Nanobody recognition of the ribosome maturation factor RimM

The site on RimM from Bacillota poses a mixed chemical problem. Its strands and loops set leucine, valine, proline and methionine among glutamates and exposed backbone groups, so a partner must cover nonpolar surface while accommodating the polar atoms beside it. Here a nanobody was altered in steps, each made on the best design so far. All structures and outcomes reflect how a structure prediction model saw the interface, and none was measured in a laboratory.

The target sequence, possibly one domain of the protein: MVMVPMDYYRIAYIANTLGIRGELKVLLISNVPDRFDGLEDCYIDTGKERLPVQVERHRPYRKNCVAIKLKGYDDIRSVEPFKGSYLVVDRANLAKLEEGHFFVFDIIGCKVLTTDGEAIGEVEDVLSSGANDLYVVKREKGEVLIPAVKEMVKDIDIAKKTIRVQLPEGLVE

The starting nanobody: QVQLQESGGGLVQPGGSLRLSCAASGSISSYQMMGWYRQPPGKQREWVATIVSGGGTFYADSVKGRFAISRDNAKNTVYLQMNDLKPEDTAVYYCNALRRGDNSWGQGTQVTVSS

Computed backbone of the complex, before any changes:
Amino acid sequence: MVMVPMDYYRIAYIANTLGIRGELKVLLISNVPDRFDGLEDCYIDTGKERLPVQVERHRPYRKNCVAIKLKGYDDIRSVEPFKGSYLVVDRANLAKLEEGHFFVFDIIGCKVLTTDGEAIGEVEDVLSSGANDLYVVKREKGEVLIPAVKEMVKDIDIAKKTIRVQLPEGLVE
Amino acid sequence: QVQLQESGGGLVQPGGSLRLSCAASGSISSYQMMGWYRQPPGKQREWVATIVSGGGTFYADSVKGRFAISRDNAKNTVYLQMNDLKPEDTAVYYCNALRRGDNSWGQGTQVTVSS
Repeated sequence: MVMVPMDYYRIAYIANTLGIRGELKVLLISNVPDRFDGLEDCYIDTGKERLPVQVERHRPYRKNCVAIKLKGYDDIRSVEPFKGSYLVVDRANLAKLEEGHFFVFDIIGCKVLTTDGEAIGEVEDVLSSGANDLYVVKREKGEVLIPAVKEMVKDIDIAKKTIRVQLPEGLVE
Repeated sequence: QVQLQESGGGLVQPGGSLRLSCAASGSISSYQMMGWYRQPPGKQREWVATIVSGGGTFYADSVKGRFAISRDNAKNTVYLQMNDLKPEDTAVYYCNALRRGDNSWGQGTQVTVSS
């Protein structure tokens, strides 16, 4: 029997353990704040293997993070090896992701340029406004908030760590 | 945080005009951006227009050329002039004030464009 390869999609990064009872701090992909609502079946991708797991519960945890508990993993020892791994879903569970979504940590550190190539700054944080993501762009003096809407954010190139924008006159000085 | 109150919504025929107002409870001059968003029936809230502290304006493609955002810092008020209204402009319109650490929303005003 020939197995057909399946595509898997990263939805969160396992940054650390939380407490001693098996909770994990995960960093969200920036444009799916409710990704874990209704999600039960997923995988941990360690880079060497994919382990099927089930999300038992989740809760908001600090900015851009979720605390998750995996079914059957009840202490820190059982989950500590997952630190640095990704949570992934197969194509069937991808339906909530939209075209152009990116991990928050892939966006942080990107250089932000105008469409004419003028440097604006570097993304230091990603916030939610309730309607769209907001890129917090650090400048030499201060910062600027850029709504992640298609009219303003024209291109995101994760490989080059660049974001191209078209901004209202007077937003940056 | 500043409190925002929208007004000026209503029922209008296609091709008509409305002017929305957003009155702020305090100074708006310190906000990096003031803007308008809308939530069409059964859809998510979407960005419409932005005016920045430096005076520049920017618009969603769907409203460019028909809508104009402006502000009056002395009255702490932001306006949205909506011309050539279309049925797809039907939505609850929300005012937004944005700066680091302060993302304030109004309660919304209904705009209905009947065909």

Numbering runs sequentially along each chain, without an antibody scheme. Below, residues numbered up to 105 belong to the binder, and those from 124 upward to the target.

At the start, the binder's CDR1 and CDR3 loops lay against target strands carrying L134, E143 and L145, while CDR2 met the loop from Q166 to L171. The framework also took part, with Y37, R45 and W105 around the target's A131, W47 against V149, E151 and M152, and D61 in a salt bridge with K150.

The first step, G54->R/N103->T, was predicted to be neutral and was not kept. In CDR2, arginine rested on the target's G170 and formed a salt bridge with E173, where glycine had made only marginal contact. In CDR3, threonine lost the asparagine's hydrogen bond to the backbone of S129. Gain and loss may have cancelled, or both may have mattered little.

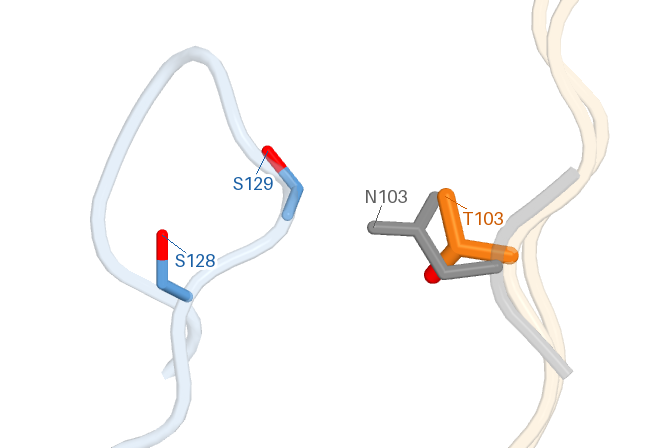
N103->T near S128 and S129, with the old side chain in gray, the new one in orange and target residues in blue. Here and below, any dashes link polar atoms that lie close in one sampled model; a bond that most other predictions lack is treated as absent in the text.

With T50->M/G56->I, both in CDR2, the modelled interaction got weaker. Methionine reached the target's P147 and isoleucine met L171, but the backbone hydrogen bond between G56 and E169 disappeared. The pose shifted, and the binder's Q32 lost its hydrogen bond to L145 and part of its packing. The added bulk probably displaced the binder.

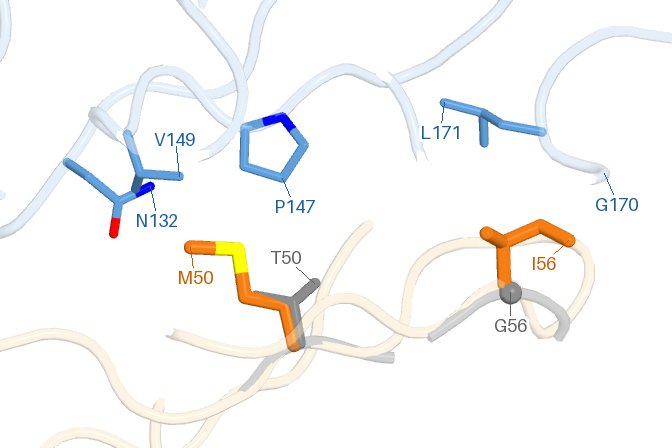
G56->I/T50->M near N132, P147, G170 and L171, with the old binder laid onto the new pose.

G54->K/F58->E, also in CDR2, was predicted to be beneficial and became the best design so far. Lysine settled against the target's G170. Glutamate kept only M152 from the phenylalanine's patch of E151, M152, Q166 and P168. A lysine may suit this acidic neighborhood, but the contacts did not readily explain the gain, and neither replacement could be credited alone.

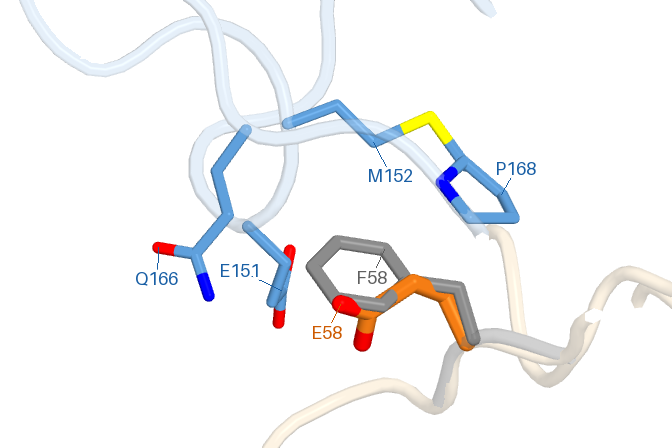
F58->E beside the target's E151, M152, Q166 and P168.

The modelled interaction became much weaker after V52->M/N103->D, and no reliable binding arrangement emerged. V52 in CDR2 had nestled against the target's P168, G170 and L171, whereas N103 by now only grazed S129. A longer side chain may not fit the valine's niche, though the aspartate could have contributed.

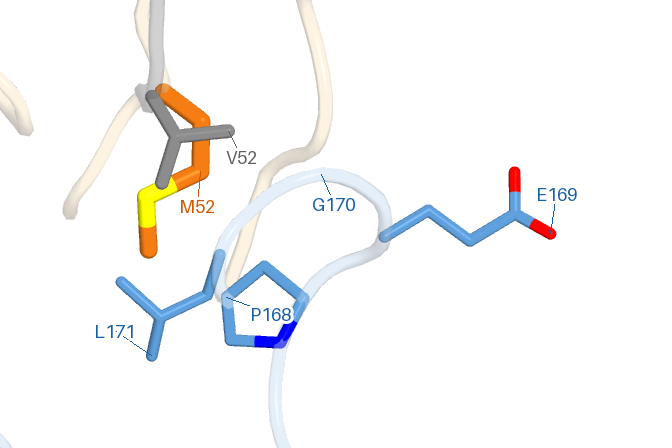
V52->M at the target loop from P168 to L171.

K54->E/N103->D proved deleterious in the prediction. Glutamate still lay on the target's G170, and aspartate only brushed S128, S129, G130 and L134. Elsewhere, V52 lost G170 and W105 lost its hydrogen bond to the S129 backbone. Making the binder more negative plausibly worked against an already acidic site.

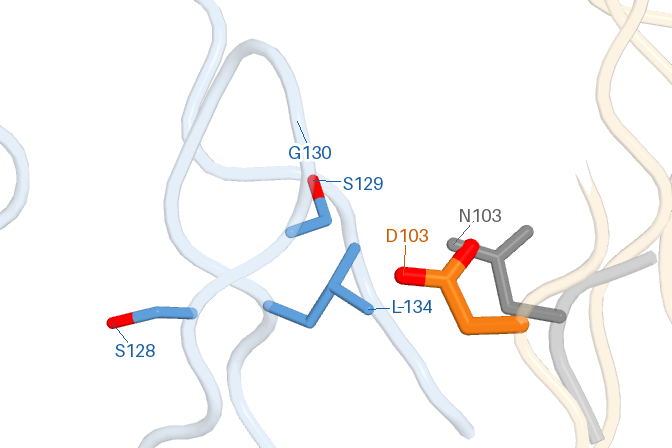
N103->D near the target's S128, S129, G130 and L134.

For Q32->M/N103->T, the predicted effect was strongly deleterious, with no dependable placement of the binder. Q32 in CDR1 had lain against the target's V144, L145 and L171 and hydrogen-bonded to the L145 backbone. Methionine is similar in size but lacks the amide. Since T103 had appeared in a neutral pair earlier, position 32 was the likelier cause.

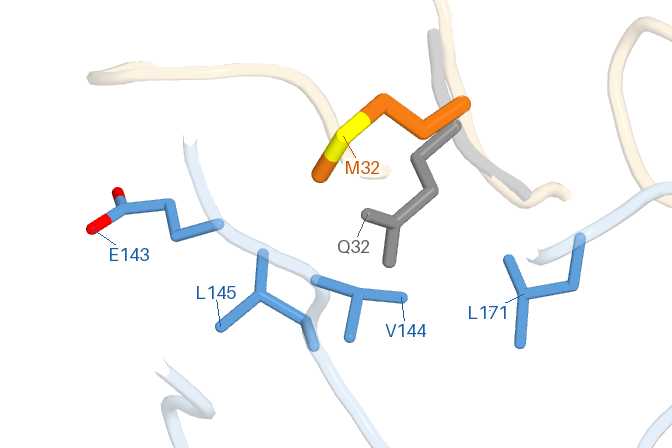
Q32->M near E143, V144, L145 and L171, with the variant laid onto the earlier pose.

V52->P/Y59->I, in CDR2, also made the modelled interaction much weaker. The binder's position was too uncertain to assign new contacts. Y59 had hardly met the target's E151, so suspicion fell on proline, whose ring constrains the backbone and could have disturbed the fit against P168, G170 and L171.

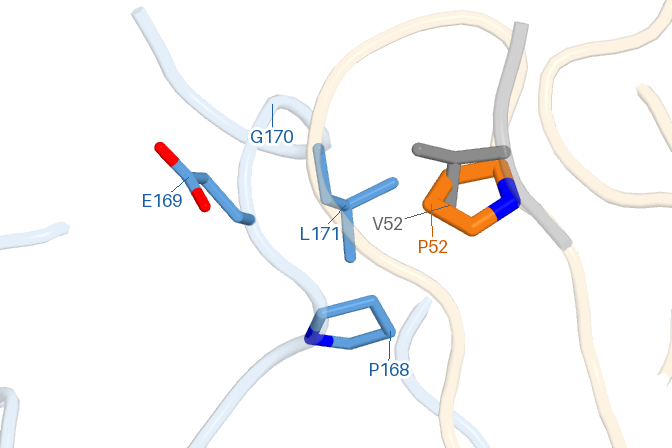
V52->P near target residues P168 to L171, with the variant laid onto the earlier pose.

The next step, Q32->V/K54->T, was predicted to be highly deleterious. The binder adopted a different pose, with valine on the target's L134 and P147 and threonine on P168 instead of G170. Both side chains are shorter and branch near the backbone, and they apparently could not maintain the original arrangement.

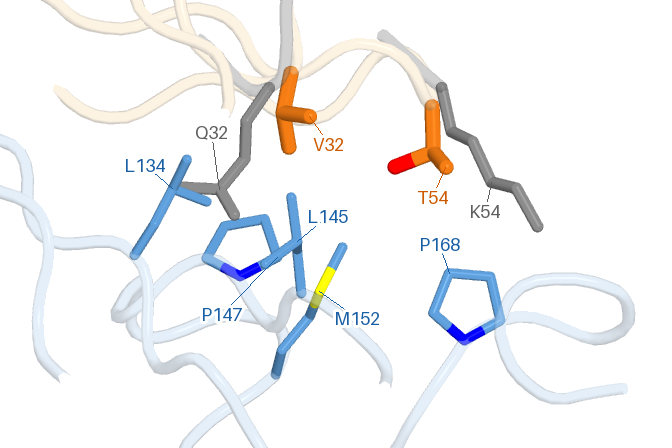
Q32->V/K54->T near L134, L145, P147 and P168, with the old binder laid onto the new pose.

Q32->M/G56->Y weakened the modelled interaction greatly. Methionine retained only packing on the target's L145, while tyrosine lay on M152 and P168. The hydrogen bonds from positions 32 and 56 to the target backbone both vanished. As the pose shifted, R45 left A131 and W47 left E151 and M152, suggesting that room for the ring came at the framework's expense.

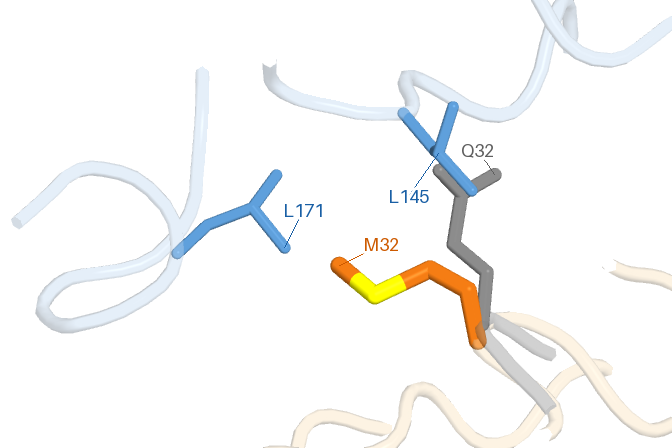
Q32->M near L145 and L171, with the old binder laid onto the new pose.

With E58->M/R99->K, the modelled interaction got stronger, and this became the best design so far. Where glutamate had met only M152, methionine spread across the target's E151, M152, Q166, L167 and P168. A flexible, uncharged chain can follow such a surface without putting a negative charge beside E151. Position 99 in CDR3 only skimmed L145 before and after, so methionine probably supplied the gain, although it was not tested alone.

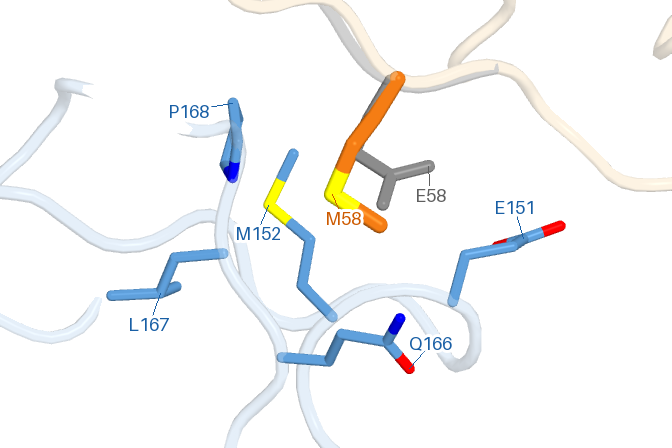
E58->M against the target's E151, M152, Q166, L167 and P168.

Q32->F/K99->D was predicted to be deleterious. Phenylalanine preserved the packing on the target's V144, L145 and L171 but could not form the hydrogen bond. Aspartate stayed at the margin of L145 while reversing a charge near an acidic surface. Either change could have been responsible.

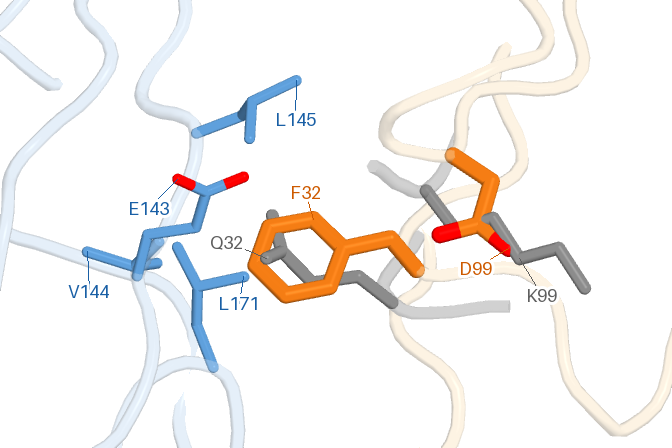
Q32->F/K99->D near the target's E143, V144, L145 and L171.

A weaker modelled interaction also followed T50->G/R100->G. T50 had come to rest on the target's M152, and R100 in CDR3 had formed a salt bridge with E143. The glycines kept neither contact, and the binder's M33 lost P147, despite small gains elsewhere. Removing side chains may also have loosened both loops.

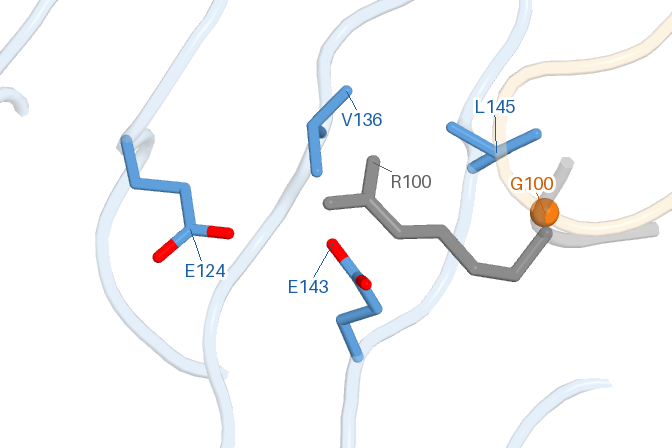
R100->G near the target's E124, V136, E143 and L145.

K99->I/R100->H left the modelled interaction essentially unchanged and was not carried forward. Isoleucine remained peripheral, while histidine exchanged the salt bridge for a hydrogen bond to the target's E143 and packed against L145. Neither position appeared to require a full positive charge.

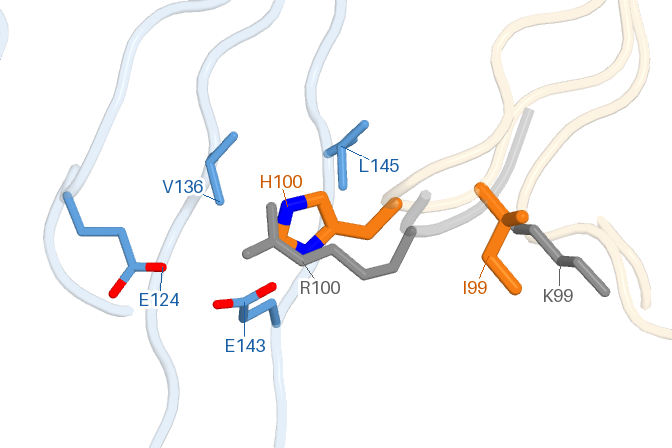
R100->H/K99->I near the target's E124, V136, E143 and L145.

The prediction for K54->R/Y59->S was neutral, so the best design so far stood. Arginine kept the contact with the target's G170 and added a salt bridge to E173, while serine, like tyrosine, scarcely reached E151. As in the first step, this ion pair came with no net gain, perhaps because water competes well for surface charges.

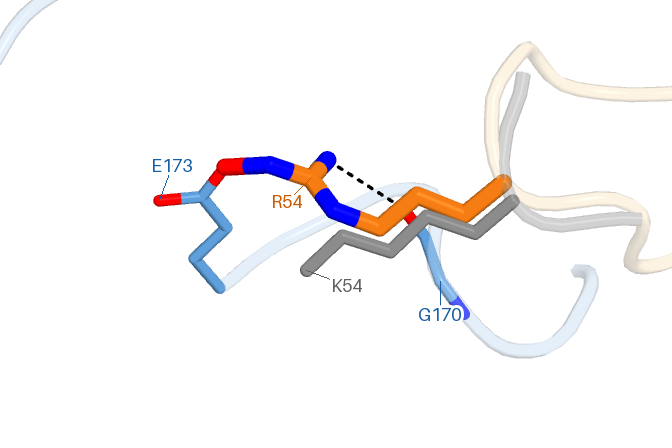
K54->R beside the target's G170 and E173.

Under Q32->R/R100->G, the modelled interaction weakened. Arginine at 32 hydrogen-bonded to the backbone of the target's E143 instead of L145 and kept only L171 as a packing partner. Glycine at 100 made no lasting contact. The new arginine apparently could not make up for the combined losses along this strand.

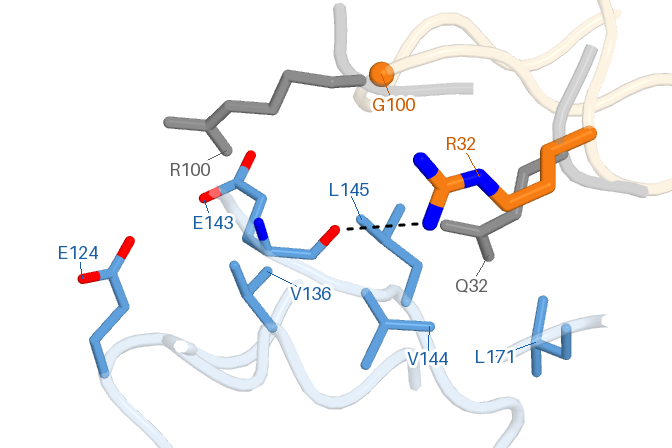
Q32->R/R100->G near the target's E143, V144, L145 and L171.

Q32->Y/T50->Y was predicted to be strongly deleterious. Y32 kept a hydrogen bond to the target's L145 backbone and packed on L145 and L171, losing V144. Y50 added P147 to the contact with M152. These contacts did not explain so large a loss, though two bulky rings may have strained the fit.

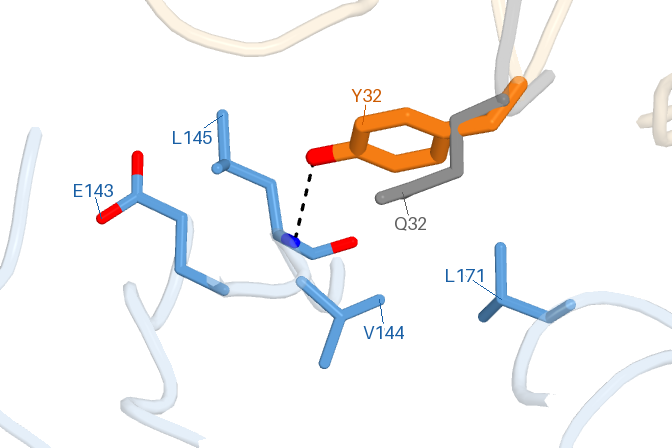
Q32->Y near the target's E143, V144, L145 and L171.

Y59->N/R100->A came out neutral in the prediction and was set aside. Asparagine remained on the fringe of the target's E151, and alanine gave up the salt bridge to E143. The binder's Q32 gained a hydrogen bond to the E143 backbone while losing packing on L145 and L171. The salt bridge thus seemed dispensable, so the earlier losses with G100 may have reflected loop flexibility or the accompanying replacements.

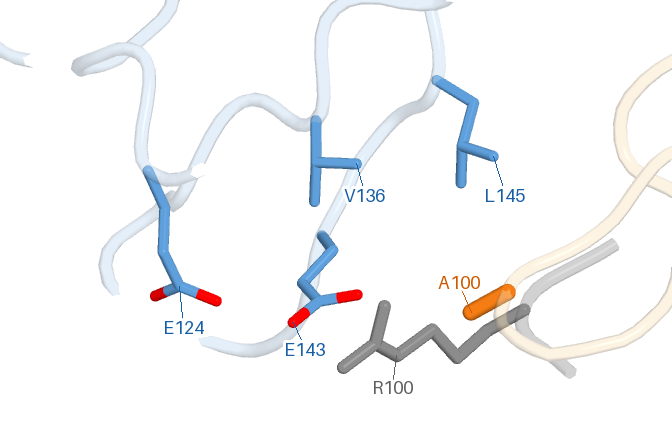
R100->A near the target's E124, V136, E143 and L145.

M33->L/R100->Y made no appreciable difference to the modelled interaction and was not retained. Leucine in CDR1 kept the methionine's contacts with the target's P147 and L171 and added L145. Tyrosine lay on V136 and E143 without a salt bridge. Q32 rearranged as in the previous step and L98 lost L145, so the packing seemed merely redistributed.

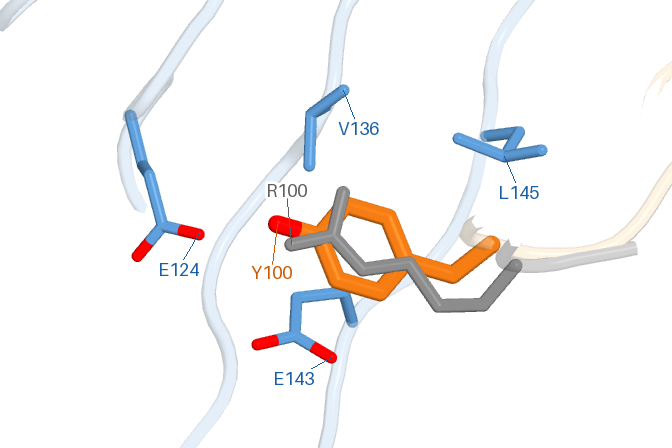
R100->Y near the target's E124, V136, E143 and L145.

The best design overall carried G54->K/F58->M/R99->K relative to the start. Its modelled interaction was much stronger than that of the starting nanobody, and its interface was predicted with confidence.

The final sequence: QVQLQESGGGLVQPGGSLRLSCAASGSISSYQMMGWYRQPPGKQREWVATIVSKGGTMYADSVKGRFAISRDNAKNTVYLQMNDLKPEDTAVYYCNALKRGDNSWGQGTQVTVSS

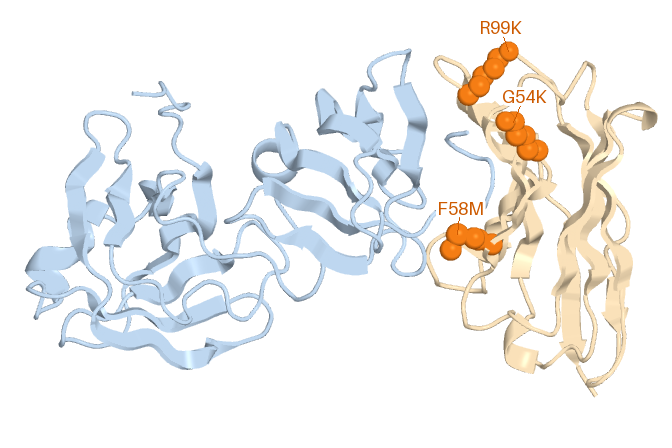
The final complex, with the target in pale blue, the binder in pale orange and the side chains that differ from the start as orange spheres.

For this target, the predictions favor glutamine at binder position 32, combining packing with a hydrogen bond to the L145 backbone, and a nonpolar methionine or leucine at 33 against P147 and L171. In CDR2 they favor a modest threonine at 50, a compact valine at 52, lysine or arginine at 54, glycine at 56 for the backbone bond to E169, and methionine at 58 over M152 and P168. Y37, R45, W47, D61, L98 and W105 completed the interface but were never varied. Positions 59, 99 and 100 appeared more tolerant, and salt bridges to E143 or E173 brought no clear predicted advantage. The predictions argue against replacing Q32 or V52, adding bulk at 50 or 56, placing glycine at 100, and putting acidic residues at 54, 99 or 103. Because every step paired two replacements, these preferences for individual positions remain inferences.